The target was the EthD domain-containing protein.

Target sequence: MIKVVAVIKAKPELSREEFLHFWNVEHPDYVRKLPGILRYRQNPAIDHRKPWPYSGMAELWFASVADVKVAYEGPEGKELFDHEHHFLADMEWFLAEEVDVPLTPGE

Starting nanobody (VHH) sequence: EVQLVESGGGLVQPGRSLTLSCAASGFSVRFYTLGWYRQAPGKQRELVAAILQRITEYADSVKGRFTISRDNAKNSIYLQMNSLRPEDTALYYCAAYFVNLLDSDYWGQGTQVTVSS

Predicted starting complex, target first:
């Protein structure tokens, strides 16, 4: 299993409320259409009196690297990226594995 | 349809500069490792520069003279070539590959750069 980790910055002209509407409310419909998508999580940066270095992070699970390529090259991936232009100023990504680390050794 | 189209090659004198461009269609460049390769007559194709997001890599022979960059909004990558030398004469190719996935590479047709007096 492969995870896409996407670290995002909102367009500076958007309020936090406007940004979260695009991302939390509108954007999931585009992600749901991705072929091979297995799981999706959004992690908005919590409200803060100073700017965070990022606005949030998204996690998308696929079975393999090849499935990520297929999803993002297809028409569904194109529509997803076109939607991002409404609310993202920047996005950086990497492919990740998960390592489960028990907090109590031996459990 | 996936395409990579190079432009900006030409004949230039030693010490001058050129900017190569590569326009991509059919995929988003932001998710690919993008590179410039070159092949001189009688030589093997060699990596000149590569970029993945903000991480760049350069051949030793071009470090400090060449700069790779990309523009996600224009779906394009560039190679700024400064202080050109006769040994930089080659056919320059744009290429894209996805992570370490074999047999997924895309290649352009190439643009000729000739550096001579």
């Amino acid at each position: 299993m492969i995870k896409v980790v996407a670290v995002i910055k909102a367009k500076p002209e958007l309020s936090r409320e406007e940004f979260l509407h695009f991302w939390n409310v509108e954007h999931p419909d585009y992600v749901r259409k991705l072929p091979g998508i297995l799981r999706y999580r959004q992690n908005p940066a919590i409200d803060h009196r100073k700017p965070w270095p990022y606005s949030g992070m998204a996690e998308l699970w696929f079975a393999s690297v090849a499935d990520v390529k297929v999803a993002y090259e297809g028409p569904e991936g194109k529509e997803l990226f076109d939607h991002e232009h409404h609310f993202l100023a920047d996005m950086e990504w990497f492919l990740a594995e998960e390592v489960d680390v028990p907090l109590t050794p031996g459990e | 349809e996936v395409q990579l189209v190079e432009s900006g090659g030409g004949l230039v004198q030693p010490g001058r500069s050129l900017t190569l461009s590569c326009a991509a269609s059919g995929f988003s460049v932001r998710f690919y490792t993008l590179g410039w390769y070159r092949q001189a007559p009688g030589k093997q194709r060699e990596l000149v520069a590569a970029i993945l997001q903000r991480i760049t890599e350069y051949a030793d022979s071009v470090k400090g003279r060449f700069t790779i960059s990309r523009d996600n909004a224009k779906n394009s990558i560039y190679l700024q070539m400064n202080s050109l030398r006769p040994e930089d004469t080659a056919l320059y190719y744009c290429a894209a590959y996805f992570v370490n996935l074999l047999d997924s590479d895309y290649w352009g047709q190439g643009t000729q750069v000739t550096v001579s007096s």

All structures and binding outcomes described here were computed, and none was measured by experiment.

## Design 1: F27W and F98I

The nanobody substitutions F27W in CDR1 and F98I in CDR3 (numbered sequentially along the chain) came out behind the starting design in the prediction. Binder Phe98 had rested against target Val65, Val68 and Lys69, while Phe27 only grazed target Glu73. The variant could not be placed reliably on the target, so its contacts were unknown. The starting design remained the parent, the best so far and the basis for the next design.

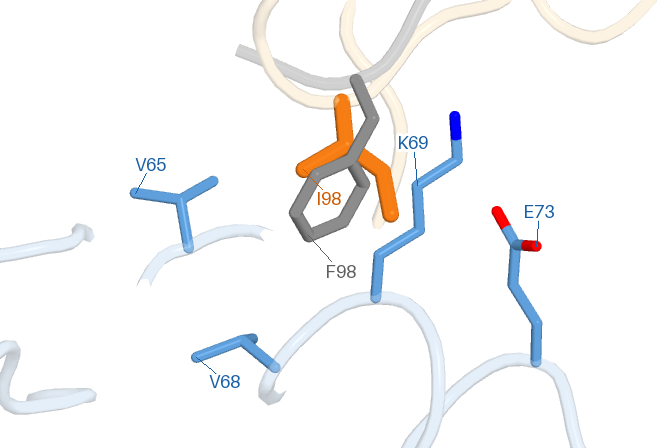
F98I is shown with the old side chain in gray, the new one in orange, and target Val65, Val68, Lys69 and Glu73 in blue. Here and below, any dashes link polar atoms that lie close in one sampled model; only those that persist from model to model count as bonds in the text.

## Design 2: Y32F and F98P

With Y32F in CDR1 and F98P, the modelled interaction became much weaker, and the parent was kept. Binder Tyr32 had made only marginal contact with target Lys69, Glu73 and Trp93. No dependable complex emerged for the variant. Proline removes the aromatic ring at position 98 and constrains the backbone, a plausible cost that could not be separated from that of Y32F.

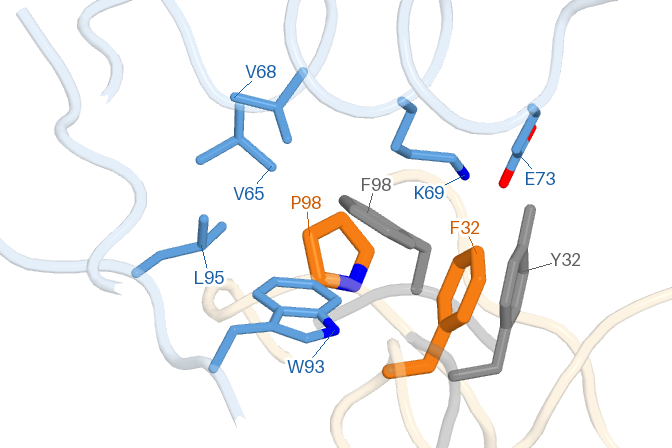
F98P and Y32F are shown with target Val65, Val68, Lys69, Glu73 and Trp93.

## Design 3: R30I and Y32H

The CDR1 pair R30I and Y32H came out ahead in the prediction, and both were carried forward. Binder Arg30 had formed a salt bridge with target Glu84. Ile30 instead lay against target Phe81, keeping the backbone hydrogen bond to target Trp93. Where binder Tyr32 had hardly engaged, His32 packed against target Glu73 and hydrogen-bonded to it.

Nearby, binder Phe31 exchanged contact with target Met91 for Val4 and Val68, and binder Gln53 gained a hydrogen bond to Trp93. Added nonpolar packing and a polar partner for Glu73 may together have outweighed the lost salt bridge.

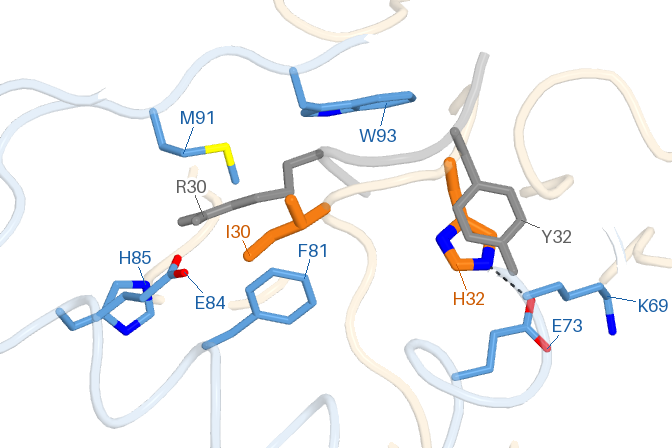
R30I and Y32H are shown with target Glu73, Phe81, Glu84 and Trp93.

## Design 4: F98L and S104D

Combining F98L and S104D in CDR3 put the design far behind the new parent in the prediction. In the parent, Phe98 contacted target Val68, Lys69 and Glu73, and Ser104 touched the same lysine. An aspartate might in principle pair with that lysine, but the variant gave no trustworthy structure in which to check.

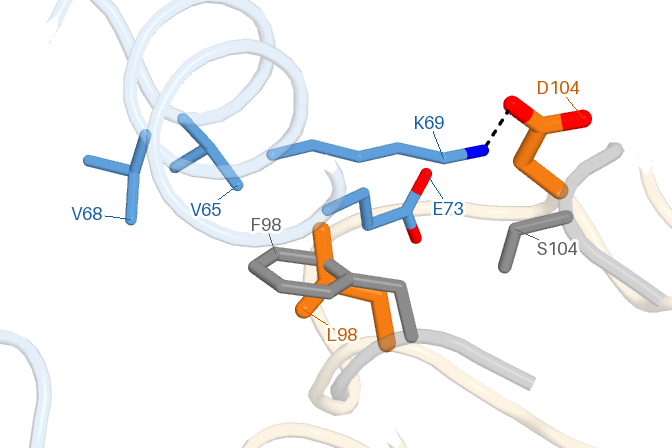
F98L and S104D are shown with target Val65, Val68, Lys69 and Glu73.

## Design 5: F31Y

The single CDR1 substitution F31Y made the modelled interaction much weaker. Binder Phe31 had occupied a hydrophobic site formed by target Val4, Val68, Tyr72, Phe81 and Trp93, and the tyrosine variant had no reliable placement. Because tyrosine adds only a hydroxyl group, the site probably tolerated extra length or polarity poorly at the tip of the ring.

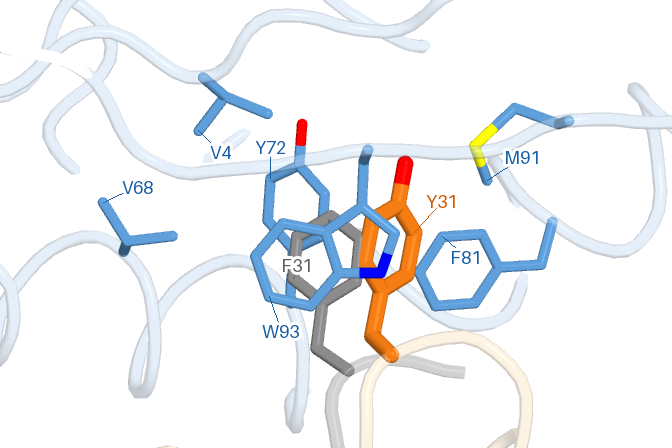
F31Y is shown among target Val4, Val68, Tyr72, Phe81 and Trp93.

## Design 6: F27Y and F98L

F27Y with F98L fell far behind in the prediction, and neither was retained. No binding arrangement could be assigned with confidence. Binder Phe27 had merely brushed target Glu73, whereas Phe98 lay on the helical surface around target Val68 and Lys69. F98L, shared with design 4, was the likelier cause, although neither design isolated it.

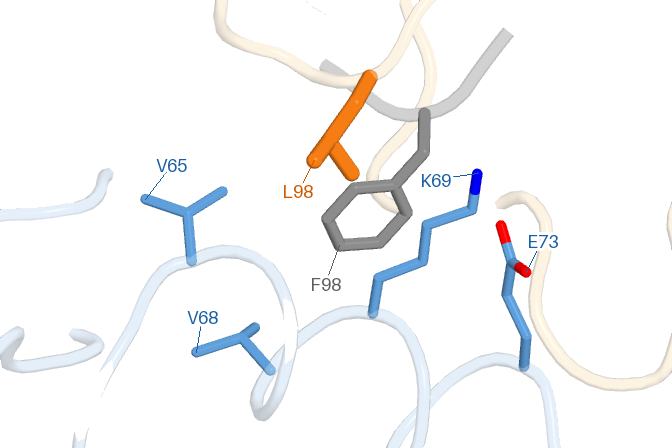
F98L is shown beside target Val65, Val68, Lys69 and Glu73.

## Design 7: V99I and L101D

The CDR3 substitutions V99I and L101D left the modelled interaction about unchanged and were not adopted. Binder Ile99 kept the valine's contact with target Trp93 and also reached Leu95. Binder Asp101 formed a salt bridge with target Lys69 but gave up the leucine's contact with target Val65, and binder Ser104 lost touch with Lys69. These gains and losses may have cancelled.

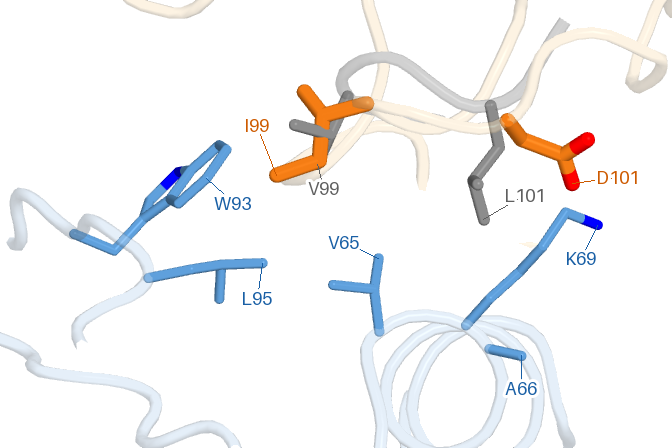
V99I and L101D are shown with target Val65, Lys69, Trp93 and Leu95.

## Design 8: H32N and F98W

The modelled interaction weakened greatly with H32N and F98W, so the parent stood. Its His32 hydrogen-bonded to target Glu73, which its Phe98 also touched, but the variant's contacts could not be established. Asparagine may have been too short to keep the bond, or tryptophan too bulky for the helical surface.

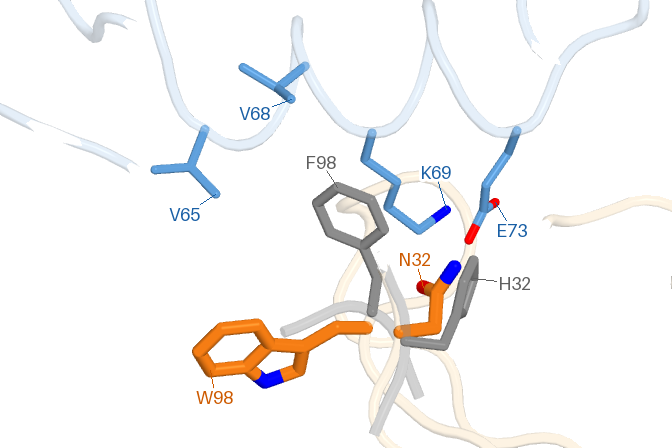
F98W and H32N are shown with the variant laid onto the parent's pose, near target Val65, Val68, Lys69 and Glu73.

## Design 9: F31M

F31M alone came out ahead in the prediction and gave the next parent. Binder Met31 retained the contacts with target Tyr72, Phe81 and Trp93, but not those with Val4 and Val68. Binder Ser28 left target Phe81 for Glu73, forming a backbone-to-backbone hydrogen bond there. Binder Phe98 gained contact with target Leu95, while binder Ile30 lost its backbone hydrogen bond to Trp93.

Methionine is nonpolar like phenylalanine but slimmer and more flexible. It may have fitted among the aromatic rings in a way that let CDR1 settle against Glu73.

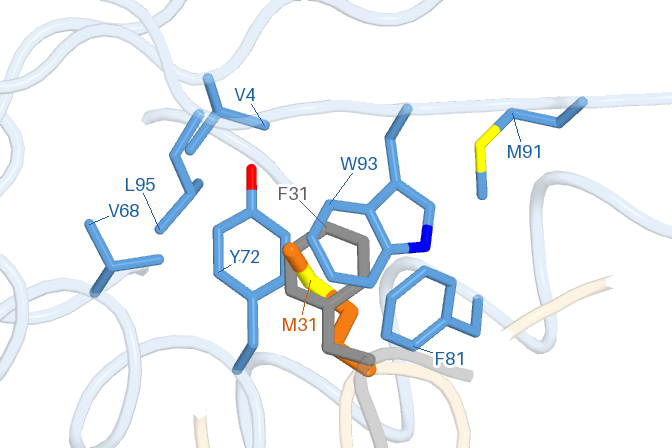
F31M is shown among target Val4, Val68, Tyr72, Phe81 and Trp93.

## Design 10: R54H and F98V

Pairing R54H in CDR2 with F98V left the design far behind its parent in the prediction. Binder Arg54 had formed salt bridges with target Asp90 and Glu92, and binder Phe98 had covered target Val65, Val68, Lys69 and Leu95. The variant yielded no credible complex. Histidine is mostly uncharged and valine is much smaller than phenylalanine, so either substitution could have been costly.

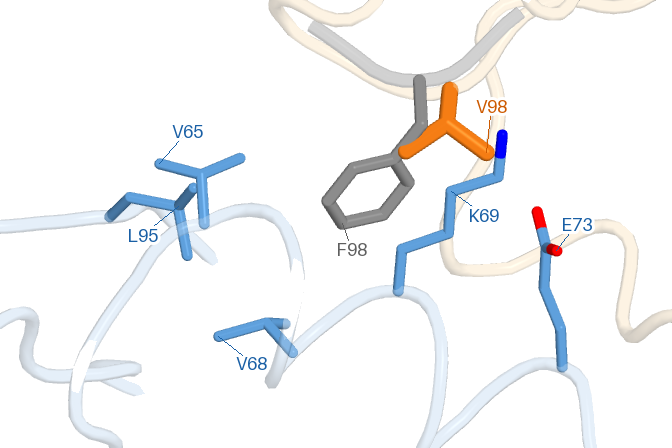
F98V is shown with target Val65, Val68, Lys69 and Leu95.

## Design 11: F98L

On its own, F98L made the modelled interaction much weaker. The phenylalanine's packing against target Val65, Val68, Lys69 and Leu95 gave way to an uncertain placement of the whole nanobody. This isolated position 98 and suggested that hydrophobicity alone was insufficient there: branched leucine apparently could not stand in for a flat ring.

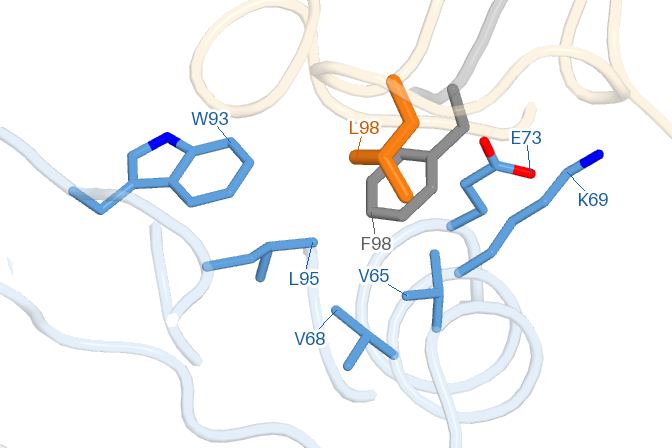
F98L is shown with target Val65, Val68, Lys69, Trp93 and Leu95.

## Design 12: I30Y

I30Y came out roughly level with the parent in the prediction, and Ile30 was kept. Binder Tyr30 lay against target Phe81, as the isoleucine had, and extended to target Met91. The position appeared to accept either an aliphatic or an aromatic packing surface, with no evident benefit from the longer reach.

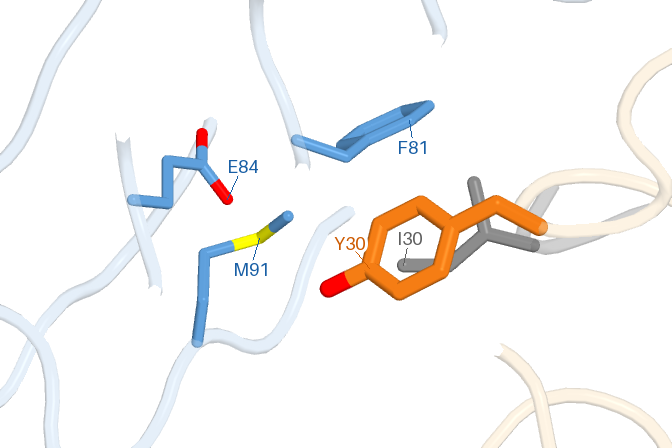
I30Y is shown with target Phe81, Glu84 and Met91.

## Design 13: M31D and Y106D

Introducing M31D in CDR1 and Y106D in CDR3 sharply weakened the modelled interaction. Binder Met31 had sat among the target's aromatic rings, and binder Tyr106 had both packed against and hydrogen-bonded to target Lys69 and Glu73. The new contacts could not be determined. Burying a charge at position 31 is likely to be unfavorable, and Asp106 could have repelled Glu73, but the effects were not separated.

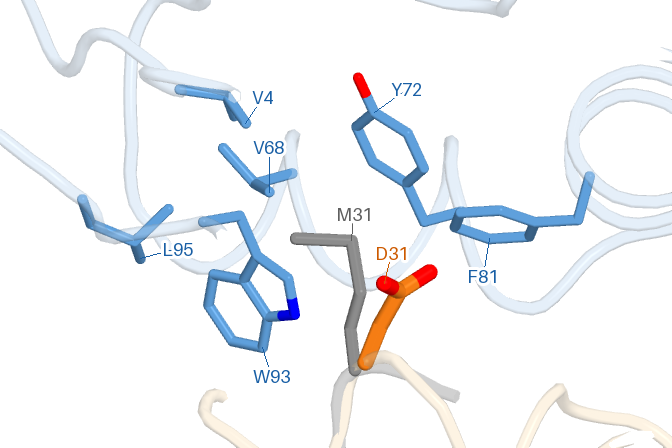
M31D is shown with the variant laid onto the parent's pose, among target Tyr72, Phe81 and Trp93.

## Design 14: M31W and L101F

M31W together with L101F came out far behind in the prediction. Binder Trp31 kept contact with target Tyr72 and Trp93 but traded Phe81 for Met91. Binder Leu101 had packed against target Val65, Ala66 and Lys69, whereas Phe101 only skimmed the lysine.

Elsewhere, binder Val99 shifted from target Val65 to Trp93, and binder Phe98 and Tyr106 lost packing against target Leu95 and Lys69, respectively. One or both larger rings may have disturbed the seating of CDR3.

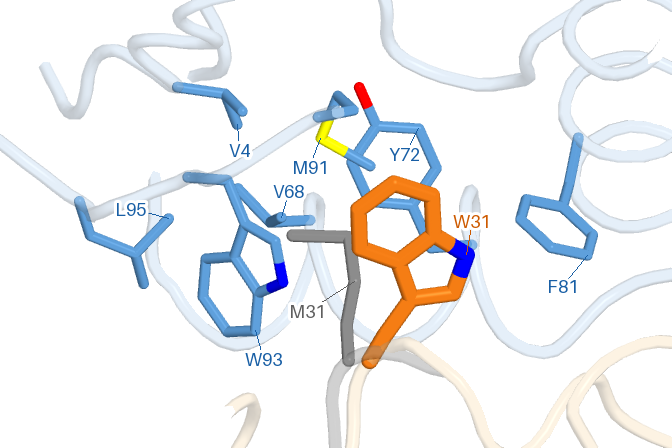
M31W is shown among target Tyr72, Phe81, Met91 and Trp93.

## Design 15: I30H and S104R

With I30H and S104R, the modelled interaction was far weaker than the parent's. Binder Ile30 and Ser104 had contacted target Phe81 and Lys69, respectively, and the variant could not be positioned with confidence. Histidine offers Phe81 a more polar partner, and arginine would bring positive charge close to the lysine, so both may have contributed.

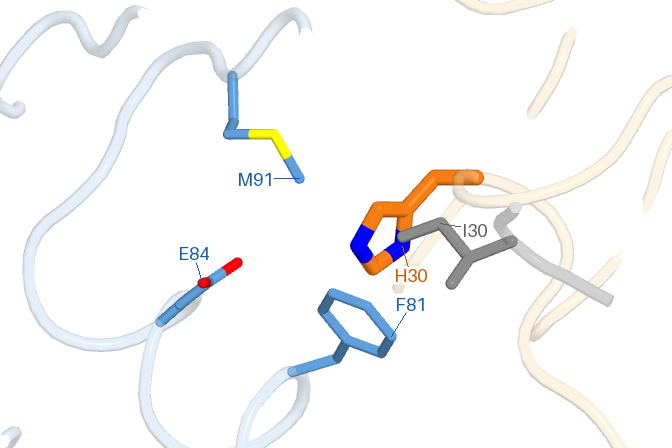
I30H is shown with target Phe81, Glu84 and Met91.

## Design 16: F98H

F98H finished far behind in the prediction, and Phe98 stayed. No reliable arrangement replaced its contacts with target Val65, Val68, Lys69 and Leu95. Histidine is flat and aromatic but smaller and more polar. Taken with F98L, this suggested that the surface favored both the shape and the nonpolar character of phenylalanine.

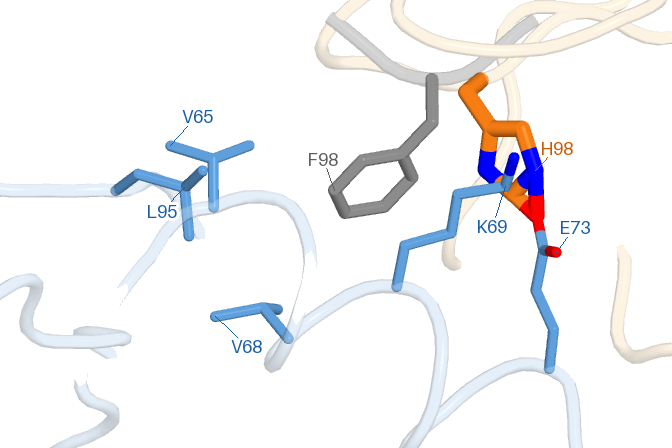
F98H is shown with target Val65, Val68, Lys69 and Leu95.

## Design 17: V29I and R54K

The modelled interaction grew stronger with V29I in CDR1 and R54K in CDR2, and this design became the parent. Neither valine nor isoleucine at binder position 29 made consistent contact with the target. Binder Lys54 preserved the salt bridges to target Asp90 and Glu92 without the arginine's packing against Glu92, and binder Phe98 lost contact with target Leu95. The contacts did not explain the gain, which could not be assigned to either substitution.

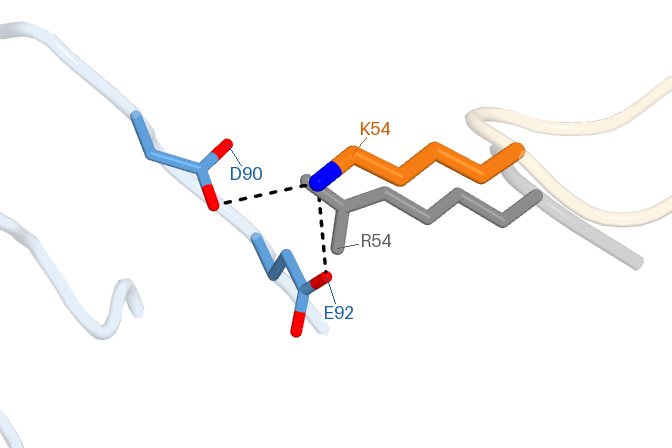
R54K is shown with target Asp90 and Glu92.

## Design 18: S28T and H32Y

S28T and H32Y in CDR1 made little difference to the prediction and were not carried forward. Binder Thr28 kept the serine's packing and backbone hydrogen bond with target Glu73. Binder Tyr32 hydrogen-bonded to Glu73, as histidine had, but packed against target Lys69 instead, and binder Phe27 lost contact with Glu73. Preservation of the hydrogen bonds may explain the similar outcome.

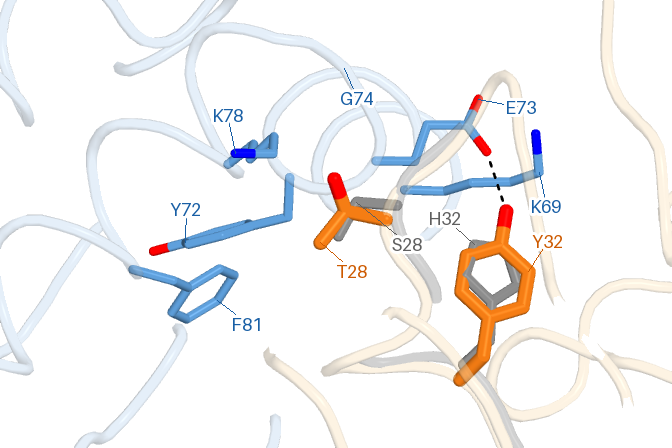
S28T and H32Y are shown with target Lys69, Tyr72, Glu73 and Gly74.

## Design 19: S28T and L101F

S28T combined with L101F came out far behind the parent in the prediction. Binder Thr28 retained the backbone hydrogen bond to target Glu73 but no longer packed against it. Binder Phe101 touched target Val65 and Ala66 and lost the leucine's contact with Lys69. Because S28T was tolerated in design 18 and L101F also appeared in design 14, L101F was the more probable cause, though it was never tested alone.

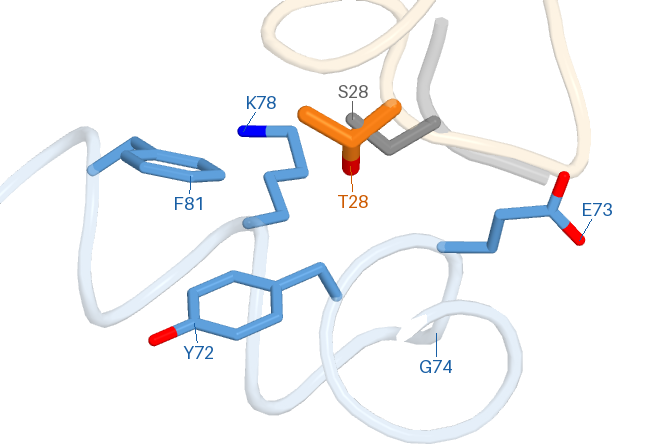
S28T is shown with target Tyr72, Glu73, Gly74, Lys78 and Phe81.

## Final design

Design 17 was the best overall, carrying V29I, R30I, F31M, Y32H and R54K. It came out far ahead of the starting nanobody in the prediction, and its interface was modelled with moderate confidence.

Final sequence: EVQLVESGGGLVQPGRSLTLSCAASGFSIIMHTLGWYRQAPGKQRELVAAILQKITEYADSVKGRFTISRDNAKNSIYLQMNSLRPEDTALYYCAAYFVNLLDSDYWGQGTQVTVSS

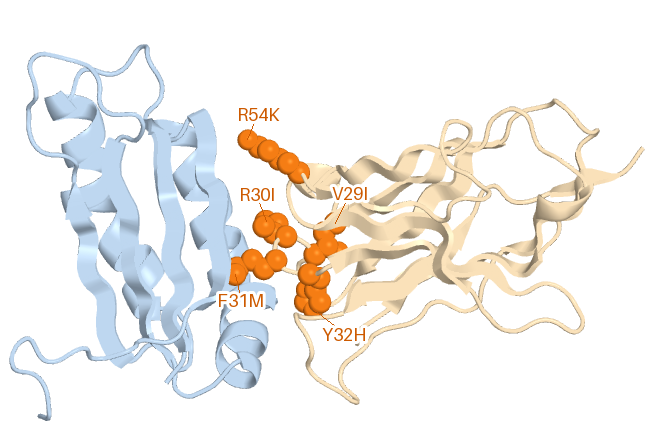
The whole final complex is shown with the target in pale blue, the binder in pale orange and the side chains that differ from the start as orange spheres.

## What the predictions favored

On the helical surface around target Val65, Val68 and Lys69, the predictions favored phenylalanine at binder position 98. Every design that replaced it fell behind, including those with leucine or histidine as the only substitution. Beside it, binder Leu101 added packing, small Ser104 touched Lys69, and Tyr106 hydrogen-bonded to target Lys69 and Glu73.

Among target Tyr72, Phe81 and Trp93, a flexible nonpolar side chain was preferred at binder position 31, with methionine ahead of phenylalanine and tyrosine far behind. Isoleucine or tyrosine at binder position 30 supplied further packing against Phe81, while binder Leu52 and Gln53 lay against Trp93, the glutamine also hydrogen-bonding to it.

The favored polar contacts came from the backbone at binder position 28 and a hydrogen-bonding histidine or tyrosine at 32, both facing target Glu73, and from a positive side chain at binder position 54 facing target Asp90 and Glu92.

The predictions argued most directly against replacing binder Phe98 or placing tyrosine at position 31. With less certainty, because these came only in pairs, they also disfavored aspartate or tryptophan at 31, histidine at 30 or 54, phenylalanine at 101, arginine at 104 and aspartate at 106.